User: How does this nanobody sit on its target, a Vibrio MutT/nudix family protein?
Target: MKHLSKAIVVQDGKVLVQETVKSSSGAKVIDFPLGRVSDNESATDAARKLIVESDSNNVQHAATFSGVNEKGGRTYYAIFKADAQVKLKLAQSDMPESTRWVAPKDLPLNDFYAEDIDFIKTHLPQYS
Starting nanobody: QVQLVESGGGLVQAGGSLRLSCAASGNIYFINAMGWYRQTPGSQRELVATIEVNDGGEAGNTNYVDSVKGRFTISGDNAKNTVYLQMSSLKPEDTAVYYCNLKLIDLHDEETYEYWGQGTQVTVSS

Backbone model:
Amino acid sequence: MKHLSKAIVVQDGKVLVQETVKSSSGAKVIDFPLGRVSDNESATDAARKLIVESDSNNVQHAATFSGVNEKGGRTYYAIFKADAQVKLKLAQSDMPESTRWVAPKDLPLNDFYAEDIDFIKTHLPQYS
Amino acid sequence: QVQLVESGGGLVQAGGSLRLSCAASGNIYFINAMGWYRQTPGSQRELVATIEVNDGGEAGNTNYVDSVKGRFTISGDNAKNTVYLQMSSLKPEDTAVYYCNLKLIDLHDEETYEYWGQGTQVTVSS
């Protein structure tokens, strides 16, 4: 069973999200940047690889949480705090219109994958 | 909504060269493989070349159909989600519509999804 890691990037009271679609249905969904955890790396390091910075010292890891996903593996949520002046790019995508910054209170929870809702409600507010 | 955009086709004399490009855009989570296929009227689409991506997301093994080995080279640019086919020593039998192919794995359901471009014509005159 493969494990997943999501990069939770917080800046100026907002979190970075991606507007995407489910491959199975084409239905719109909101997600965080996401990658597989390789056998020889931590979930936090896997998530850090998803972030491209203008300066490598401007993003600091704050915490990592996890939960069991519906496939029986674990999804990790690695939280990184970025200085308000840092412009970040994601390593996976050059589509800026698919990403946006949202305050946690404004996140449309019903548009996320169901497994992410507990993390968003329980842990994310402490770090934004 | 993955899109594949092919370019670089055209008319060329036998012995000449062409470079095909295919850029993938949209929600590209985990690319399993990219490649090129070709088809002539009345025939099934045949594999030309593929480039596989390993578990770490880096370009891995390449595979070619025997008829193009030594003449065609597939390569990728992961930063641009782009695959190239460098075609050299072209022969009239290379004349076909060339299609870009993308296989990706959606990490949420672990299923493989396959996407095709619209094709670009390559015509090799004798």
């Amino acid at each position: 069973m493969k494990h997943l890691s999501k990069a939770i990037v917080v800046q100026d009271g907002k979190v970075l999200v991606q507007e995407t679609v489910k491959s199975s249905s084409g239905a719109k969904v909101i997600d965080f940047p996401l990658g597989r955890v390789s056998d020889n790396e931590s979930a936090t390091d896997a998530a850090r690889k998803l972030i491209v910075e203008s300066d490598s010292n401007n993003v600091q890891h704050a915490a990592t949480f996890s939960g069991v996903n519906e496939k029986g593996g674990r999804t990790y949520y690695a939280i990184f705090k970025a200085d308000a002046q840092v412009k970040l790019k994601l390593a996976q995508s050059d589509m800026p219109e698919s990403t946006r910054w949202v305050a946690p209170k404004d996140l449309p929870l019903n548009d996320f994958y169901a497994e992410d809702i507990d993390f968003i409600k329980t842990h994310l507010p402490q770090y934004s | 909504q993955v899109q594949l955009v092919e370019s670089g086709g055209g008319l060329v004399q036998a012995g000449g060269s062409l470079r095909l490009s295919c850029a993938a855009s949209g929600n590209i989570y985990f690319i399993n493989a990219m490649g090129w296929y070709r088809q002539t009227p009345g025939s099934q689409r045949e594999l030309v070349a593929t480039i596989e991506v390993n578990d770490g997301g880096e370009a891995g093994n390449t595979n070619y159909v025997d008829s193009v080995k030594g003449r065609f080279t597939i390569s990728g640019d992961n930063a641009k989600n782009t695959v190239y086919l460098q075609m050299s020593s072209l022969k009239p039998e290379d004349t076909a519509v060339y299609y870009c192919n993308l296989k990706l794995i959606d990490l949420h359901d672990e299923e493989t999804y396959e996407y095709w471009g619209q094709g670009t014509q390559v015509t090799v005159s004798s």

Model: Mostly through CDR3. Numbering each chain sequentially, binder Leu107 packs against target Leu4, Leu34, Gly35 and Arg36, binder His108 lies alongside, and binder Asp106 and Tyr113 meet the target's Ser23 loop. All structures and binding outcomes here are computer predictions, not measurements.

User: What happens to binding with glycine 26 to tyrosine and histidine 108 to leucine? Gly26 grazes target Met95; His108 hydrogen-bonds to target Asp31 and Tyr113.

Model: Predicted binding deteriorates, and no reliable pose emerges. Leucine cannot make histidine's hydrogen bonds, a plausible cost, though either replacement could be responsible.

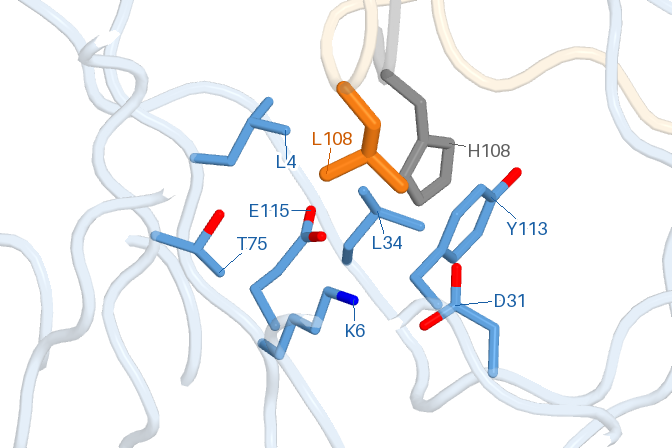
Histidine 108 to leucine near target Asp31 and Tyr113, with the old side chain gray, the new orange and target residues blue. Only one of the repeated predictions is pictured each time, with dashes for its possible hydrogen bonds; the text goes by what most predictions agree on, which may be fewer bonds.

User: Are isoleucine 28 to leucine and glycine 56 to tyrosine harmful or helpful? Ile28 brushes target Gln92; Gly56, in CDR2, has no steady partner.

Model: Helpful, the model suggests, making this the incumbent. The pose shifts and Tyr56 packs on target Lys49 and Leu50, while Leu28 stays peripheral. The ring plausibly covers exposed hydrocarbon on that helix.

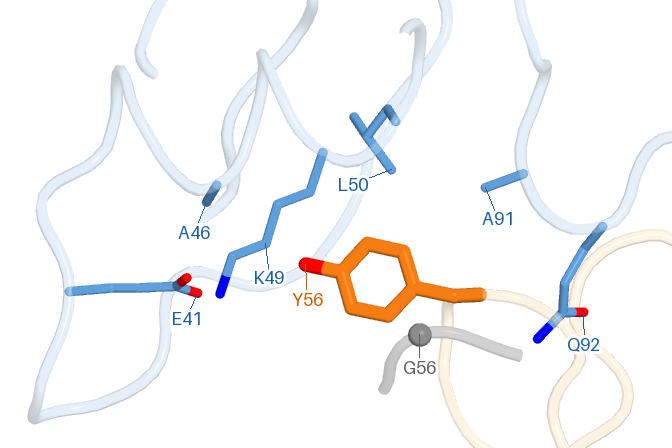
Glycine 56 to tyrosine near target Lys49 and Leu50, old binder overlaid on the new pose.

User: Do leucine 107 to glutamate and tyrosine 113 to asparagine compromise binding? Leu107 contacts the target's Leu4 and Leu34 patch; binder Tyr113 rests on target Ser23 and Ser24.

Model: Yes, severely in the prediction, leaving no dependable pose. Burying charge against leucines is probably costly, and asparagine offers less packing surface than tyrosine.

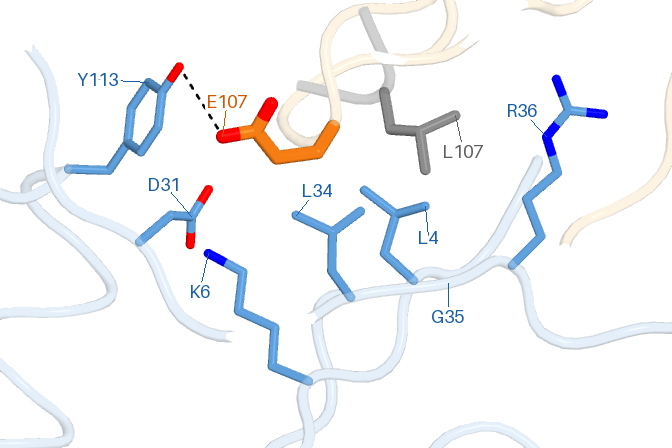
Leucine 107 to glutamate near target Leu4, Leu34 and Arg36.

User: Which way does binding move with tyrosine 29 to valine and glutamate 110 to glycine? Tyr29 touches target Gln18 and Leu34; Glu110 touches target Lys2 and Lys71.

Model: No real change is predicted, so the incumbent stays. Neither new residue keeps steady contact, but the pose shifts and binder Phe30 gains packing on target Gly35 and Arg36, perhaps compensating.

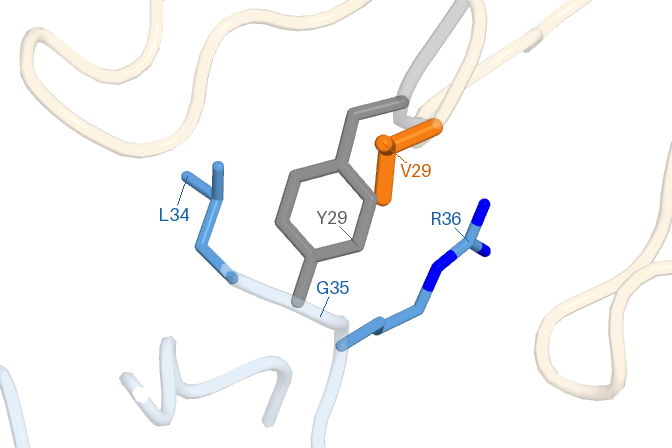
Tyrosine 29 to valine near target Leu34 and Arg36, old binder overlaid on the new pose.

User: What do asparagine 27 to phenylalanine and phenylalanine 30 to aspartate do to affinity? These CDR1 residues pack on target Val21 and Leu34, respectively.

Model: They reduce predicted affinity. Phe27 packs around target Thr20, and Asp30 forms a salt bridge with target Arg36, but the pose shifts and binder Asp55 loses its own bridge there. The aspartates may compete for one arginine.

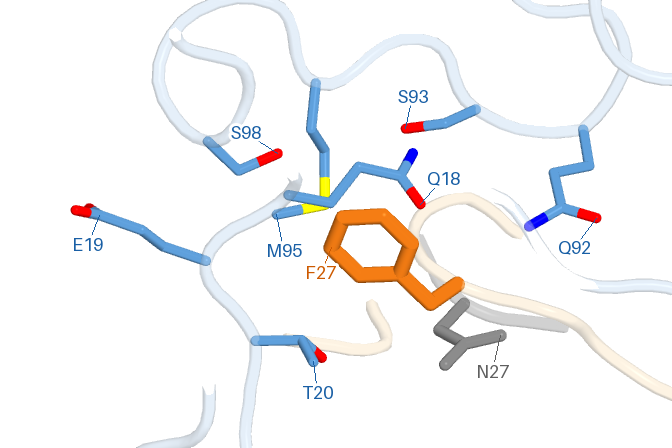
Asparagine 27 to phenylalanine near target Gln18, Thr20 and Ser98, old binder overlaid on the new pose.

User: Would tyrosine 56 to tryptophan and glutamate 110 to serine tighten or loosen the grip? The old residues contact the target's Lys49 helix and its Lys2 and Lys71, respectively.

Model: Neither, by prediction, so the incumbent remains. In a shifted pose, Trp56 packs on target Ser38 and Ser110 makes little contact. Glu110 again looks dispensable.

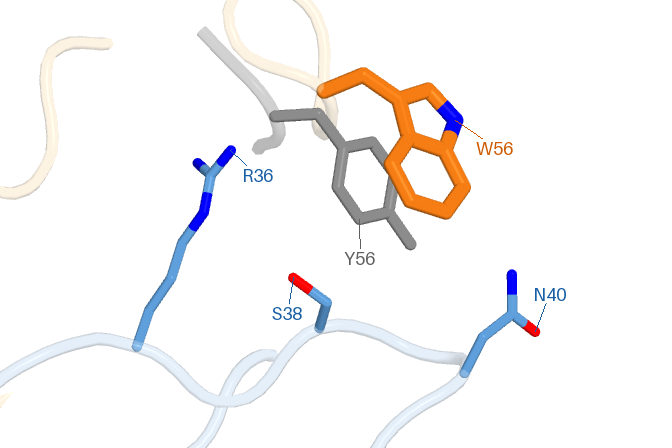
Tyrosine 56 to tryptophan near target Ser38, old binder overlaid on the new pose.

User: What happens with tyrosine 56 to glycine and aspartate 109 to serine? Tyr56 covers target Lys49 and Leu50; Asp109's backbone hydrogen-bonds to target Lys71.

Model: Modelled binding deteriorates. The pose moves, both new residues only skim the target, and binder Asp55 loses its salt bridge. This fits a useful ring at 56, though Ser109 may contribute.

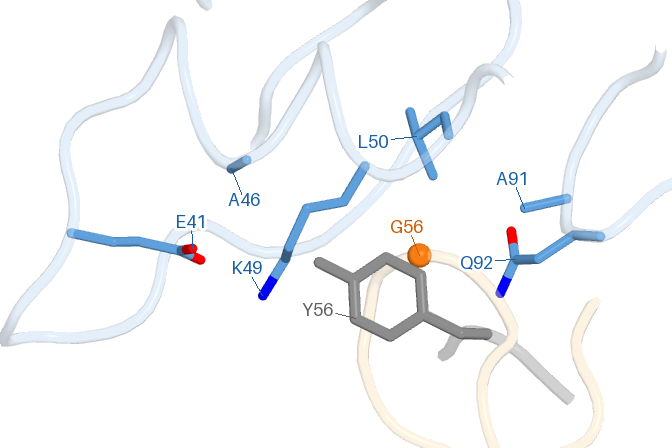
Tyrosine 56 to glycine near target Lys49 and Leu50.

User: Are tyrosine 29 to glycine and leucine 104 to glutamine harmful or helpful? Tyr29 hydrogen-bonds to target Gln18 and packs on target Leu34; Leu104 has no steady contact.

Model: Helpful, according to the prediction, and both enter the incumbent. Gly29 makes a backbone-to-backbone hydrogen bond with target Gln92, and Gln104 hydrogen-bonds to target Ser23. Glycine's flexibility may let CDR1 approach, while glutamine's amide suits a polar loop.

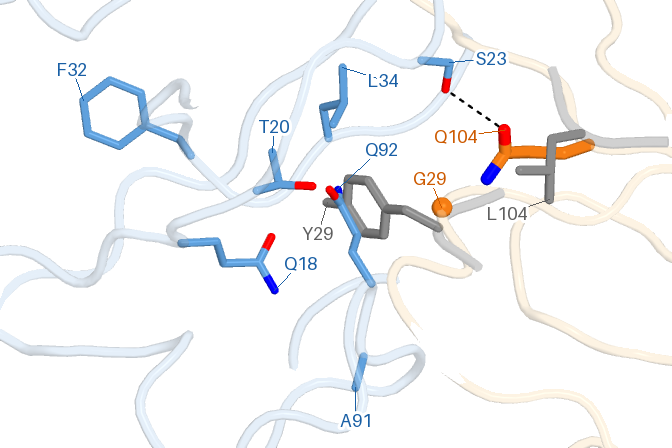
Tyrosine 29 to glycine and leucine 104 to glutamine near target Gln18, Ser23 and Gln92.

User: Do leucine 28 to isoleucine and threonine 112 to glutamate compromise binding? Leu28's backbone bonds with that of target Gln92; Thr112 has no steady partner.

Model: No, predicted binding improves, and this design becomes the incumbent. Ile28 only brushes target Asp94 and Glu112 holds no steady contact, so their own contacts don't explain it. Elsewhere, binder Asn32 gains a hydrogen bond to target Arg36.

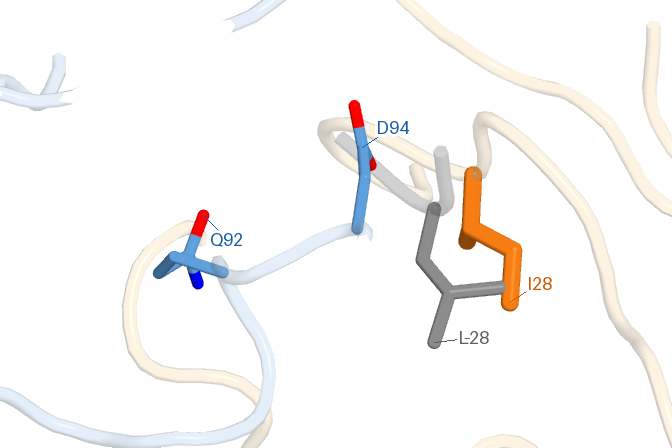
Leucine 28 to isoleucine near target Gln92 and Asp94.

User: Which way does binding go with glycine 26 to arginine and aspartate 106 to phenylalanine? Gly26 grazes target Asp94; Asp106 hydrogen-bonds to target Ser23's side chain and backbone.

Model: Steeply downward, as modelled. Arg26 bonds to the target backbone at Ser24 and Ser25, and Phe106 packs along that loop, but the pose shifts and other CDR1 contacts vanish. The new contacts probably cannot replace aspartate's polar anchoring.

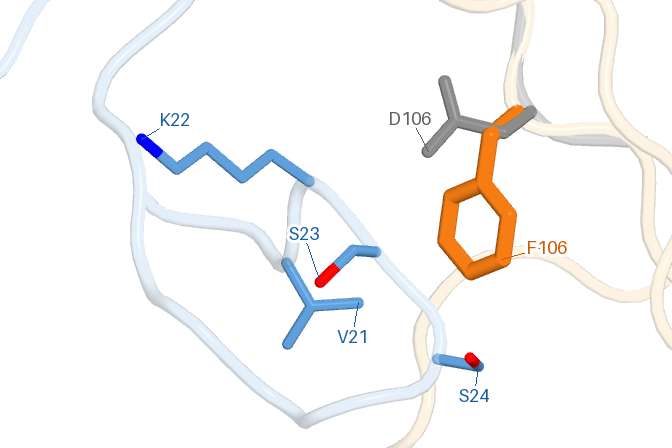
Aspartate 106 to phenylalanine beside target Val21 through Ser24.

User: What do isoleucine 28 to asparagine and glycine 29 to lysine do to affinity? The old residues lightly touch target Asp94 and Gln92, respectively.

Model: They greatly reduce predicted affinity. Asn28 hydrogen-bonds to target Glu19, and Lys29 to target Val21 and Tyr113, yet binder Asn27 and Asp55 lose contacts. The new bonds may pull the loops out of place.

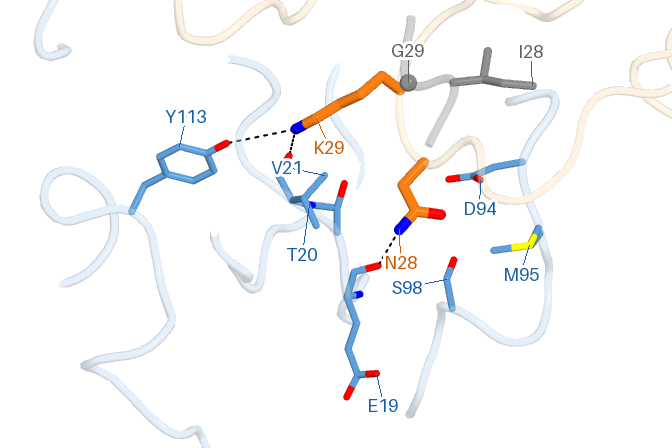
Isoleucine 28 to asparagine and glycine 29 to lysine near target Glu19, Val21 and Tyr113.

User: Would asparagine 54 to aspartate and glutamate 58 to lysine tighten or loosen the grip? Asn54 brushes target Gln92; Glu58 forms a salt bridge with target Lys89.

Model: Neither, in the model, and the incumbent holds. Both new residues lack steady contacts. The lost bridge may be worth little, as is common for solvent-exposed charge pairs.

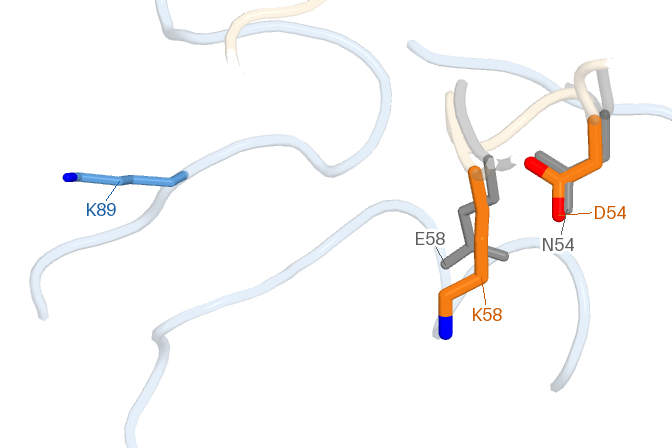
Asparagine 54 to aspartate and glutamate 58 to lysine, with target Lys89.

User: What happens with isoleucine 28 to valine and glycine 29 to alanine? The originals just reach target Asp94 and Gln92.

Model: Computed binding deteriorates. Val28 stays marginal and Ala29 packs on target Gln92, but binder Asn32 and Asp55 lose hydrogen bonds to target Arg36. Even small changes here may disturb neighboring loops.

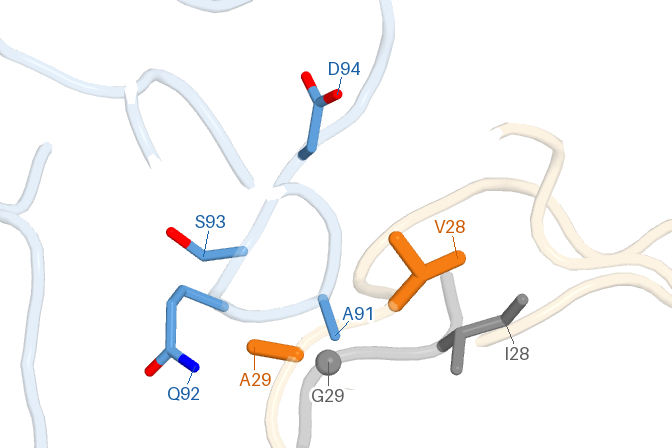
Isoleucine 28 to valine and glycine 29 to alanine near target Gln92 and Asp94.

User: Are phenylalanine 30 to aspartate and aspartate 55 to glutamate harmful or helpful? Phe30 packs on target Leu34 and Gln92; Asp55 holds target Arg36 by salt bridge and hydrogen bond.

Model: Very harmful, the prediction says. Glu55 keeps those bonds, but Asp30 makes scant contact and binder Tyr56 loses its hold on target Ala46 and Lys89. Both Asp30 designs suffer, suggesting that target Leu34 prefers a nonpolar partner, though neither isolates that replacement.

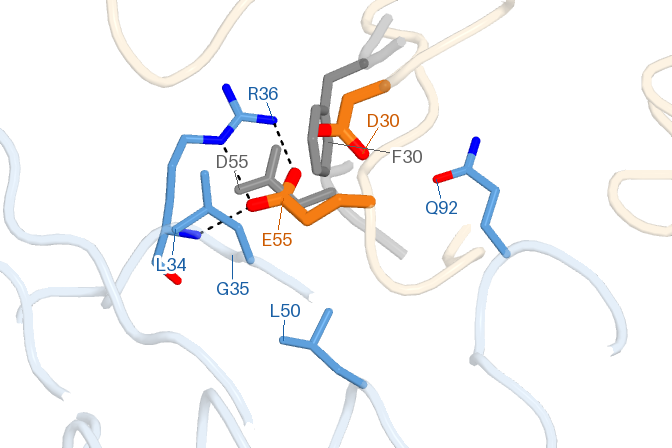
Phenylalanine 30 to aspartate and aspartate 55 to glutamate near target Leu34 and Arg36.

User: Do asparagine 27 to isoleucine and tyrosine 56 to leucine compromise binding? Asn27 packs on target Val21; Tyr56 hydrogen-bonds to target Ala46's backbone and packs on target Lys49, Leu50 and Lys89.

Model: Yes, predicted binding falls sharply. Ile27 merely grazes target Asp94. Leu56 still packs on target Lys49 and Leu50 but lacks tyrosine's hydroxyl and reach, which may explain part of the loss.

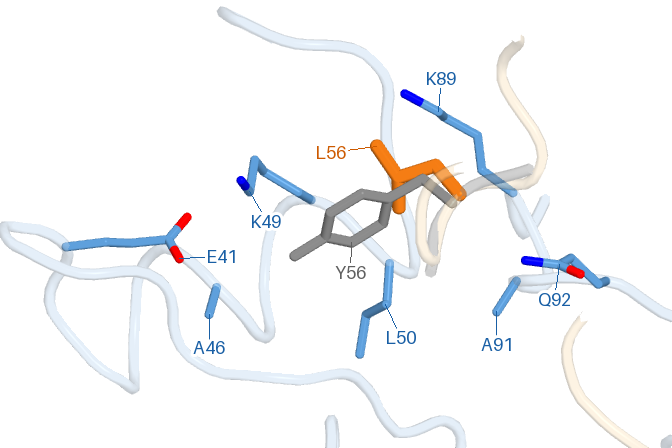
Tyrosine 56 to leucine near target Ala46, Lys49, Leu50 and Lys89.

User: Which design is best overall?

Model: The incumbent, which differs from the start by Gly29, Tyr56, Gln104 and Glu112. It is predicted to bind far better, with a confidently modelled interface.
Final nanobody: QVQLVESGGGLVQAGGSLRLSCAASGNIGFINAMGWYRQTPGSQRELVATIEVNDYGEAGNTNYVDSVKGRFTISGDNAKNTVYLQMSSLKPEDTAVYYCNLKQIDLHDEEEYEYWGQGTQVTVSS

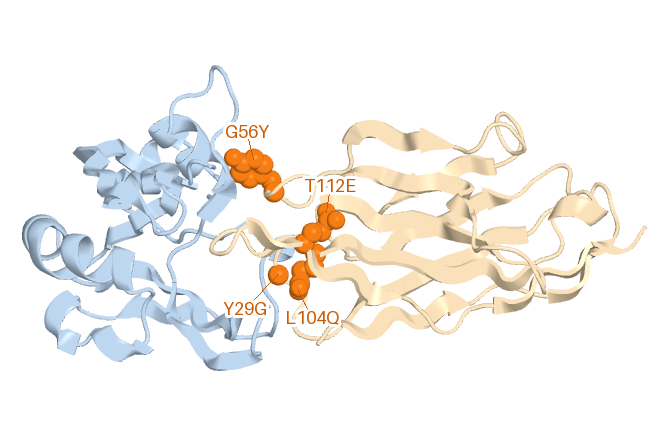
The final complex, target pale blue and binder pale orange, with changed side chains as orange spheres.

User: What does this target want from a binder?

Model: Replacements come in pairs, so individual roles are inferred. The predictions favor nonpolar binder residues, Leu107 and Phe30, around target Leu34, and a large aromatic at binder 56, with tyrosine fitting the target's Lys49 helix.

They favor polar partners elsewhere: binder Asp55 and Asn32 for target Arg36, binder Gln104 and Asp106 for target Ser23, and binder His108 for target Asp31 and Tyr113. In CDR1, they favor keeping Asn27, Ile28 and Gly29. Binder positions 54, 58 and 110 appear tolerant.

They disfavor acidic residues at binder 30 and 107, hydrophobic replacements at 106 and 108, and new contacts that displace those around target Arg36.